Scientist: How does a binder grip a patch of exposed methionines ringed by glutamates? The site is on the bacterial biotin carboxyl carrier protein subunit of acetyl-CoA carboxylase.

The target is: MADIEVETEVTGNVWKVLCQVGDRVETEQELVILESMKMEIPVEAPQAGTVKALNVSEGDAVDEGQIILVLED

The starting 91-residue minibinder is: SYAAEVAELVQQEKVLRVFLGSKERKSRRLPEGSGKERYREVADLTRRHLEELNAAARRVKGRGPAPLRRVVEAQAARAQEIQDFLKRQEQ

Predicted starting complex, target first:
Amino acid sequence: MADIEVETEVTGNVWKVLCQVGDRVETEQELVILESMKMEIPVEAPQAGTVKALNVSEGDAVDEGQIILVLED
Amino acid sequence: SYAAEVAELVQQEKVLRVFLGSKERKSRRLPEGSGKERYREVADLTRRHLEELNAAARRVKGRGPAPLRRVVEAQAARAQEIQDFLKRQEQ
């Protein structure tokens, strides 16, 4: 079992969280929506897996490259 | 400062590119007749705005921070236009 760390690609704020620990997700499934420079930017699953940890909540500020959740395959 | 405005432009370009990629992927994974066209249109609009951002930045290159600041400000309005277009198409 390998952990897959899911990073943001941009600095922004968490607008919506679309998954929870225990959810099975697929490649490119939208997991979190960020707001950055007035645009809604989805953070997508890089591969299929089960959400093992969710490190952010709605309203949190995030930095580019921040690990915001962990998938387990 | 000039460096600060350059940094903000770089961030704007990054955000637009990430947004564009997400809409291109969404367009590709949706079947025909499922609203796929709206994501194709948003992607096309976003690509045009990226091209305009890059062209505007080139025109003011080396001219100090004020012209560059104006490019940054204009792009905020364009980002809002893209989001408004997408939201009208979703519902």

Colleague: It has to reckon with both greasy and charged surface. All structures and outcomes here come from computation, not experiment.

Scientist: How does E8→A in the binder change binding?

Colleague: It leaves predicted binding as is. Either side chain on helix 1 only grazes target M37, and the starting design remains the baseline.

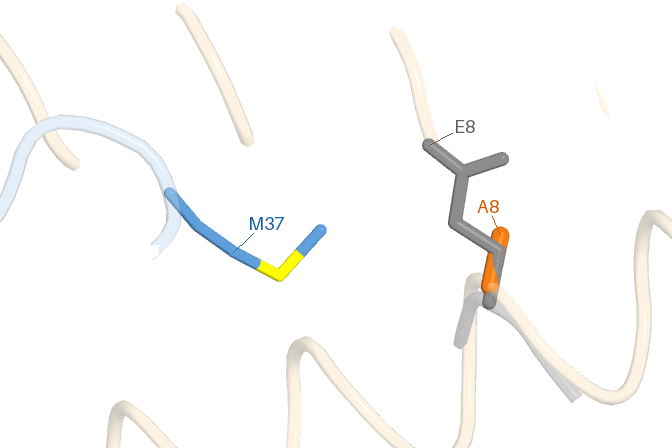
E8→A beside target M37, with the old side chain gray, the new one orange and target residues blue. Here and below, any dashes link polar atoms that lie close in one sampled model; the description keeps to bonds found in a majority of the models.

Scientist: Is K14→R affinity-enhancing, affinity-reducing or neutral?

Colleague: Neutral in the predictions, so it is set aside. This helix 1 position keeps its salt bridge to target E64 and trades packing against target E9 for a backbone hydrogen bond. Binder Q83 also bonds to the target's E40 backbone.

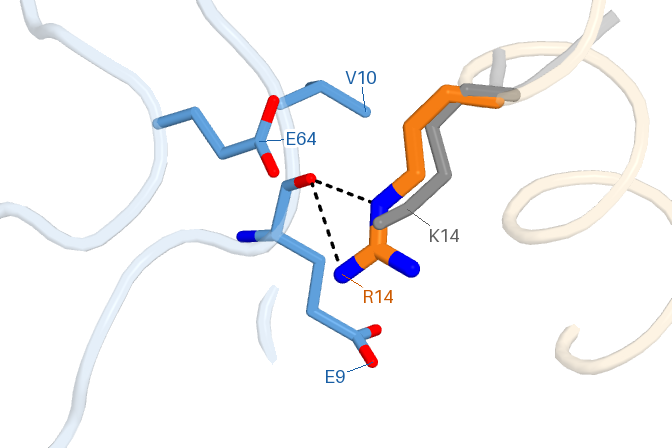
K14→R with target E9, V10 and E64.

Scientist: Would you expect K14→R/K26→L/I82→M to help engagement?

Colleague: No, it should hinder it. R14 still pairs with target E64, and M82 on helix 3 still meets target M39. Leucine on helix 1 cannot keep K26's salt bridge to target E30, which may be the cost.

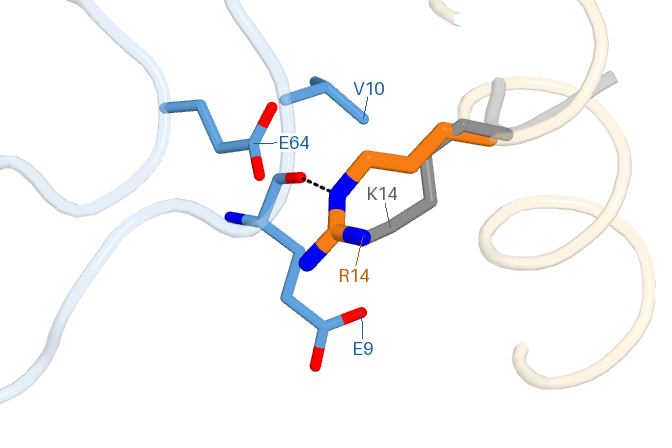
K14→R near target E9, V10 and E64.

Scientist: What does Q80→A do to binding?

Colleague: It boosts predicted binding and becomes the baseline. This helix 3 position only brushes target K38 either way. Binder Q83 gains a hydrogen bond to the target's E40 backbone, while I82 eases off target M39. That bond appeared earlier without benefit, so the contacts don't settle the cause.

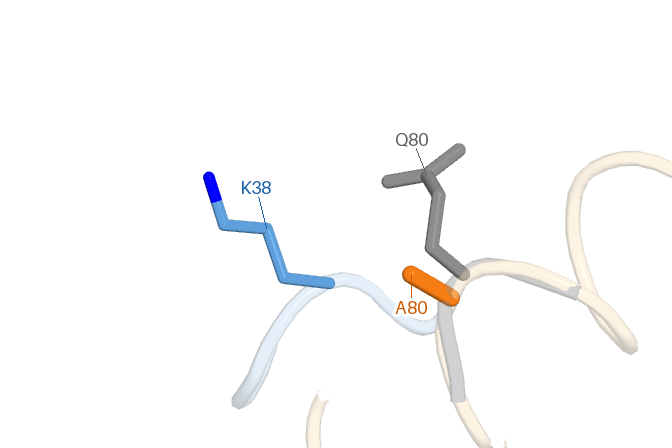
Q80→A beside target K38.

Scientist: How would you classify Q12→Y/A79→G/I82→V?

Colleague: Affinity-reducing, as modelled. Y12 on helix 1 keeps contact with target M37, but the smaller helix 3 residues withdraw from target M39, as does binder L16. Uncovering that methionine plausibly hurts, though binder R29 also loses its bridge to target E30.

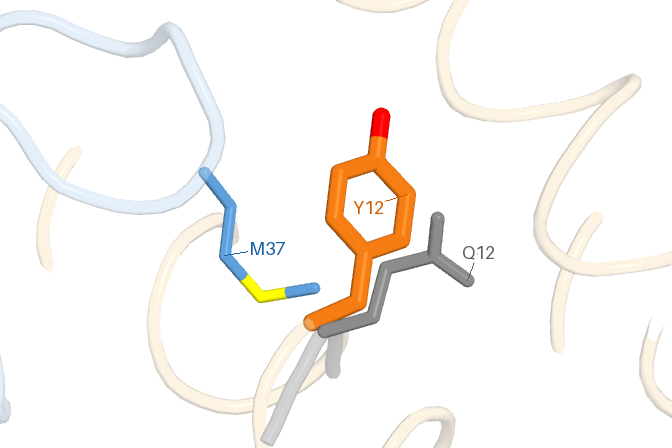
Q12→Y beside target M37.

Scientist: Should K14→R/F19→A/A79→G help?

Colleague: No, it should hinder engagement. R14 bonds to target E9 and E64, but removing the F19 ring from helix 1 largely uncovers target M39 and I41, and G79 offers little cover. Lost hydrophobic packing probably outweighs the polar gains.

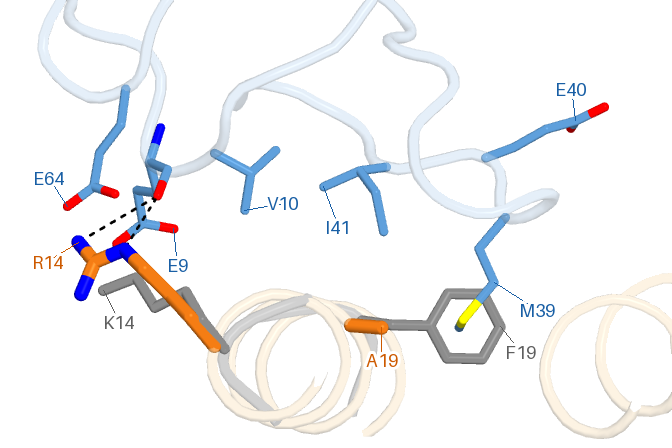
K14→R/F19→A with target E9, M39, I41 and E64.

Scientist: How does Q12→M/K14→R/R29→Y change binding?

Colleague: It erodes predicted binding. M12 still meets target M37, and R14 pairs with target E64. On helix 1, Y29 touches target E28 and bonds to the target's T27 backbone, but gives up salt bridges to target E28, E30 and E44. That acidic cluster seems to prefer a cation.

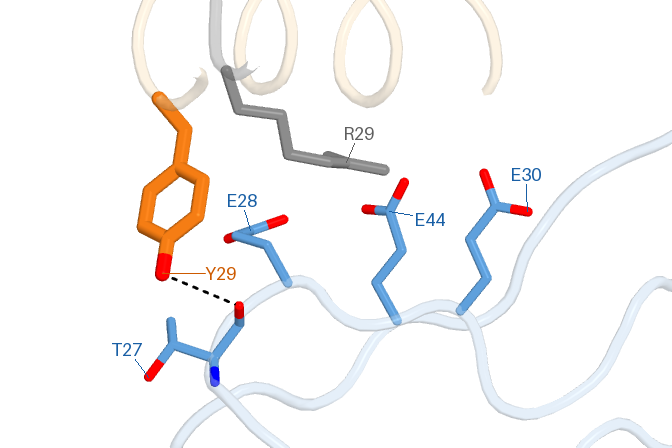
R29→Y with target T27, E28, E30 and E44.

Scientist: Where does V18→M/F19→Y/R25→I fall?

Colleague: Strongly affinity-reducing, by prediction. M18 and Y19 keep most of their hydrophobic contacts. Further along helix 1, I25 puts hydrocarbon against target E44 where arginine made a salt bridge, and binder R29 loses target E30. Lost charge pairing is a likely contributor.

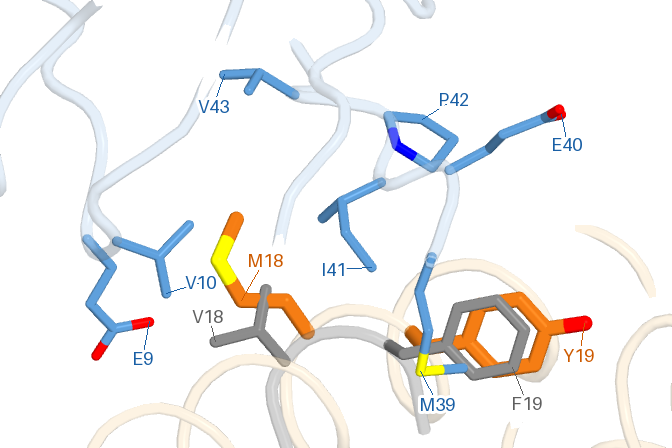
V18→M/F19→Y with target V10, M39 and I41.

Scientist: Would R25→P/K26→G/I82→L help engagement?

Colleague: No, it should hinder it severely. No reliable bound arrangement emerges, so the new contacts are unknown. Proline and glycine remove the charges that paired with target E44 and E30, and may destabilize helix 1.

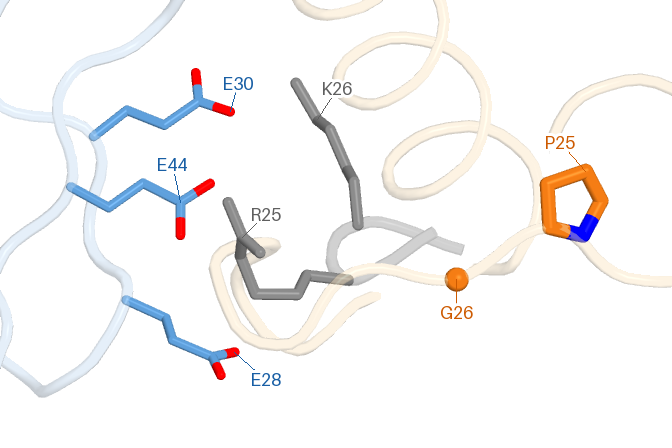
R25→P/K26→G laid onto the baseline's pose, near target E28, E30 and E44.

Scientist: What does Q12→L/A76→V/A79→G do?

Colleague: It boosts modelled binding, and all three mutations carry forward. L12 lies against target M37, and V76 on helix 3 reaches target M37 and K38, which alanine did not. Binder Q11 gains a hydrogen bond to target S36. A greasier enclosure for M37 may outweigh G79 and Q83 retreating from target M39, but no mutation is isolated.

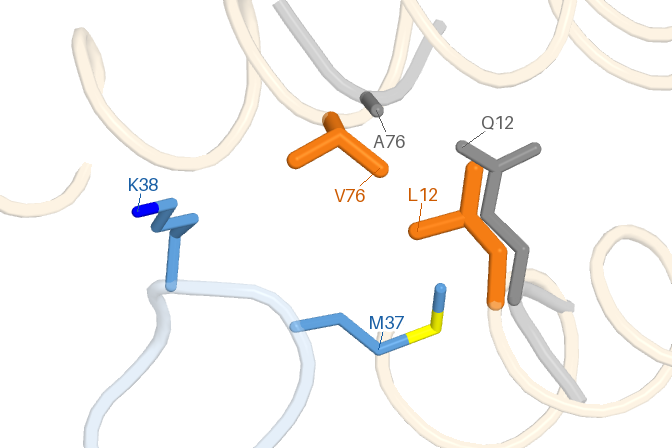
Q12→L/A76→V with target M37 and K38.

Scientist: How would you classify F19→W/N54→R/Q89→N?

Colleague: Neutral, as computed, so the baseline stays. W19 still covers target M39 and I41 and adds a hydrogen bond to the target's E40 backbone. Contacts lost by binder L16, V18 and K26 may offset that. Binder positions 54 and 89 stay off the interface.

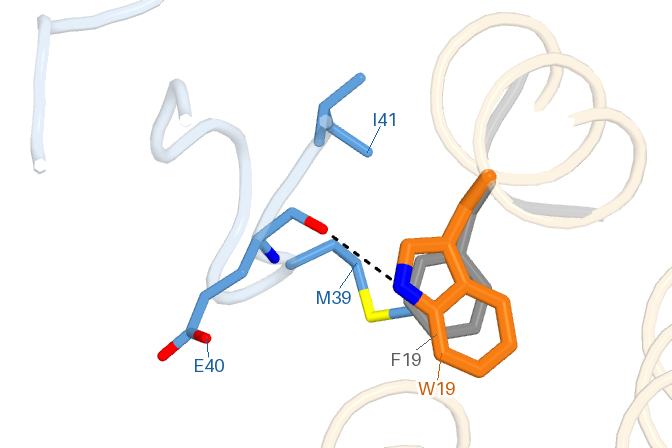
F19→W with target M39, E40 and I41.

Scientist: Would you expect V15→R/L16→Y/G79→S to help?

Colleague: No, it should hinder engagement. V15 on helix 1 nestles among target V10, S36, M37, M39 and I41. Arginine adds hydrogen bonds but loses M39, and its charge probably suits this greasy spot poorly. Y16 and S79 both touch target M39, and S79 bonds to the target's K38 backbone, without rescuing the variant.

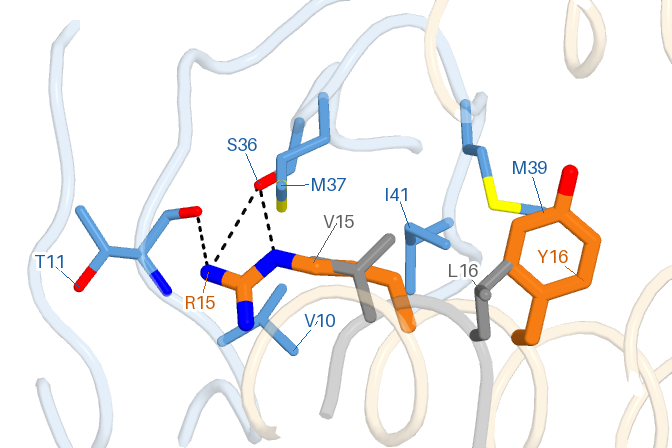
V15→R/L16→Y with target V10, S36, M37, M39 and I41.

Scientist: How does L12→Q/K23→M/G79→A change binding?

Colleague: It sharply erodes predicted binding. Q12 still touches target M37, A79 regains target M39, and M23 on helix 1 loses only glancing contacts. Binder Q11 loses its bond to target S36, and R29 its bridge to target E30. These shifts hardly explain so large a drop.

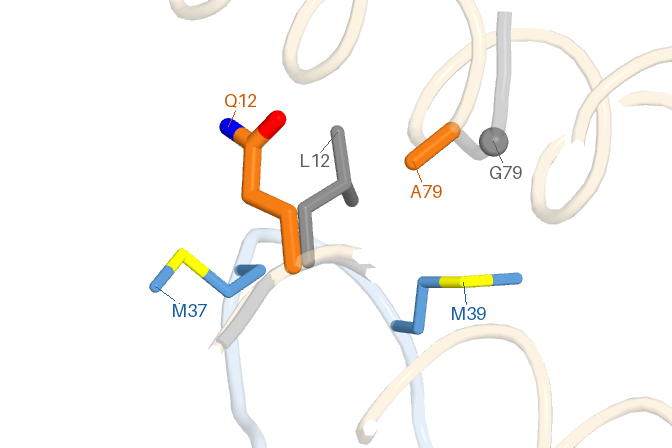
L12→Q/G79→A with target M37 and M39.

Scientist: Is Q11→Y/L16→Y/K87→E enhancing, reducing or neutral?

Colleague: Strongly affinity-reducing in the predictions. On helix 1, Y11 exchanges target S36 and M37 for T11, while Y16 stays on target M39. On helix 3, E87 replaces a salt bridge to target E40 with a like charge, so repulsion probably contributes.

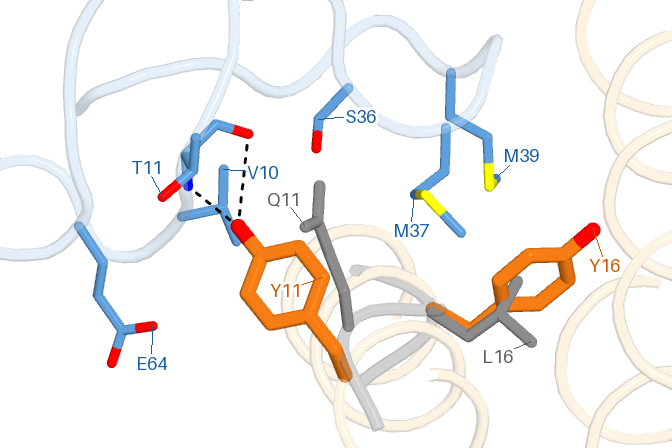
Q11→Y/L16→Y with target T11, S36, M37 and M39.

Scientist: Should V76→W help?

Colleague: No, it should hinder engagement. Tryptophan still contacts target M37 and K38 and adds a bond to the M37 backbone, but binder Q11 loses its bond to target S36 and R29 its packing against target E28. The bulky ring may shift how the binder sits.

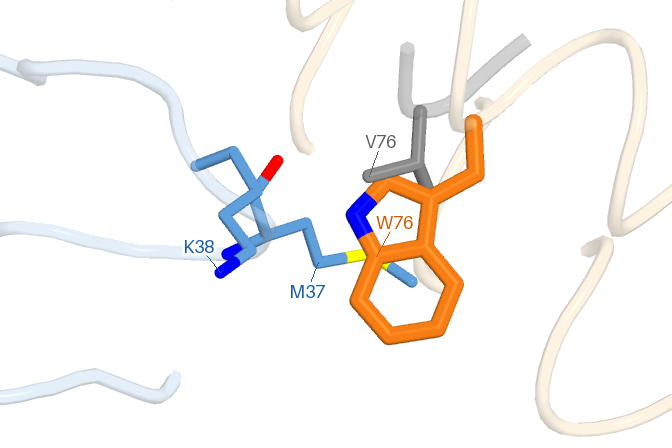
V76→W with target M37 and K38.

Scientist: What does K14→R/F19→W/R38→I do to binding?

Colleague: It boosts predicted binding and becomes the baseline. R14 keeps the bridge to target E64, W19 keeps covering target M39 and I41, and they add bonds to the target's backbone at E9 and E40, respectively. Binder position 38, on helix 2, makes no lasting contact. K14→R and F19→W each appeared in neutral variants, so the gain could reflect their combination or an indirect effect of I38.

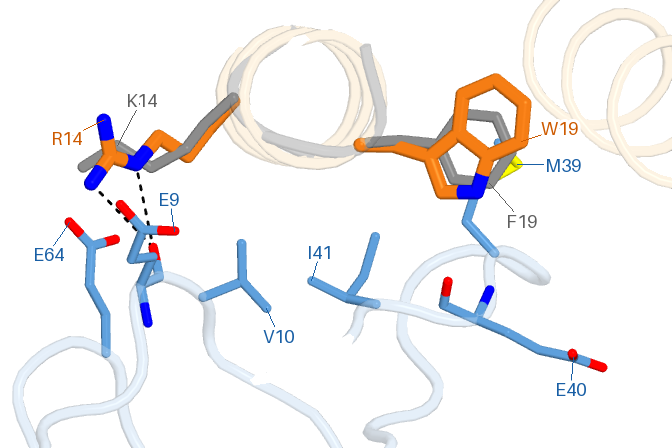
K14→R/F19→W with target E9, M39, E40, I41 and E64.

Scientist: How would you classify V15→T/W19→F/S22→W?

Colleague: Affinity-reducing, as modelled. T15 bonds to target S36 but leaves target V10, and F19 cannot donate the bond to target E40. W22 on helix 1 keeps target P42 and reaches E9 and E44, perhaps displacing binder R25, whose salt bridge disappears. Any of these could matter.

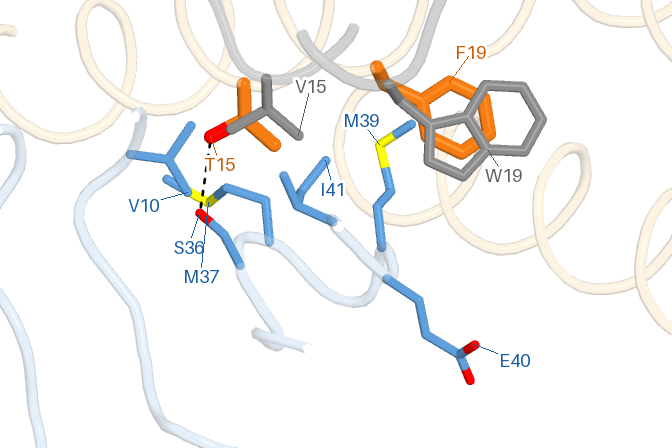
V15→T/W19→F with target V10, S36, M39, E40 and I41.

Scientist: Would E8→D help engagement?

Colleague: No, predicted engagement seems unaffected, and the baseline stays. The shorter acid still only skims target M37.

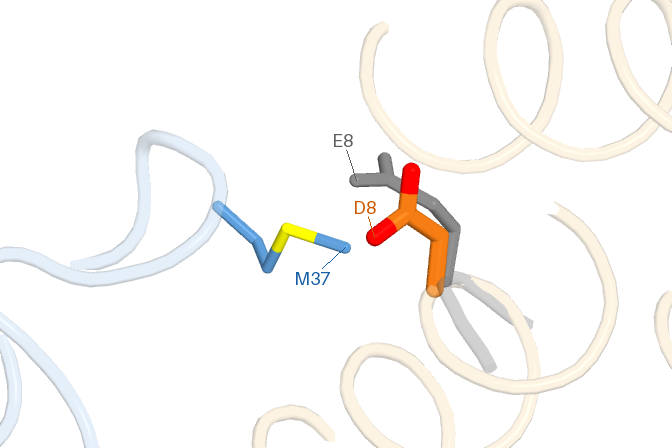
E8→D beside target M37.

Scientist: How does K87→R change binding?

Colleague: It leaves computed binding as is. Either cation pairs with target E40, and lysine is retained.

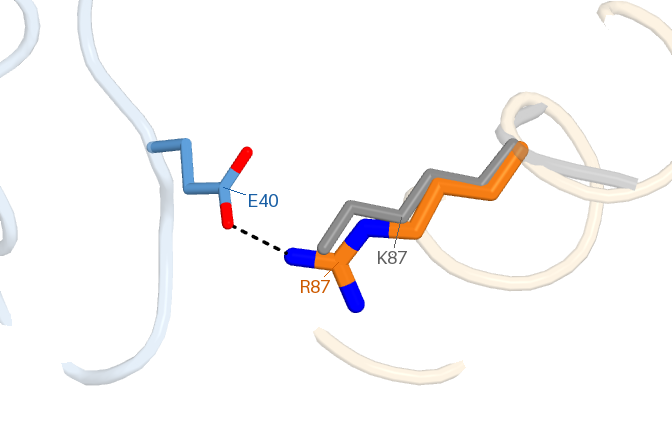
K87→R beside target E40.

Scientist: Which design comes out best overall?

Colleague: The one carrying Q12→L/K14→R/F19→W/R38→I/A76→V/A79→G/Q80→A. It is predicted to bind far better than the start, with a confidently modelled interface.

Its sequence is: SYAAEVAELVQLERVLRVWLGSKERKSRRLPEGSGKEIYREVADLTRRHLEELNAAARRVKGRGPAPLRRVVEAQVARGAEIQDFLKRQEQ

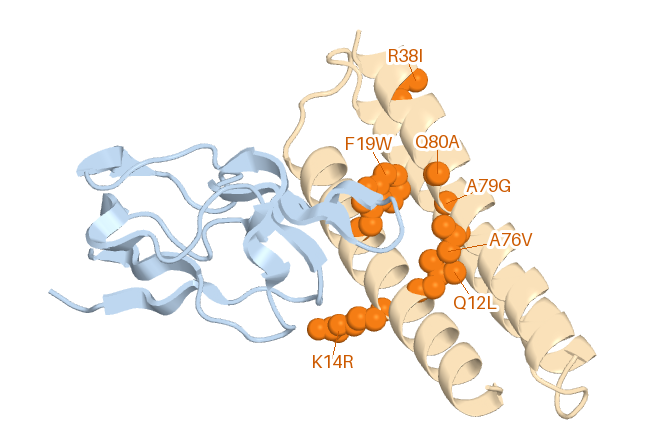
The final complex, with the target pale blue, the binder pale orange and side chains that differ from the start as orange spheres.

Scientist: So what does this target want from a binder?

Colleague: The predictions favor a hydrophobic center over target V10, M37, M39 and I41. On the binder, that means compact valines at 15, 18 and 76, leucine at 12 and an aromatic ring at 19, where tryptophan can also bond to the target's backbone. Binder Q11 and Q83 add hydrogen bonds alongside, and the small S22 rests on target P42.

Around that center, they favor cations facing the target's glutamates: binder R14 toward E64, R25 toward E44, R29 toward E28, and lysine or arginine at 87 toward E40. Bridges to target E30 appear dispensable, since the best design has none.

They disfavor tryptophan at binder position 76. Less certainly, because those mutations came in groups, they also disfavor polar residues at 15, losing the ring at 19, uncharged residues at 25 or 29, an acid at 87 and helix breakers in helix 1. An extra hydrogen bond is no guarantee, as several variants gain one and still fare worse.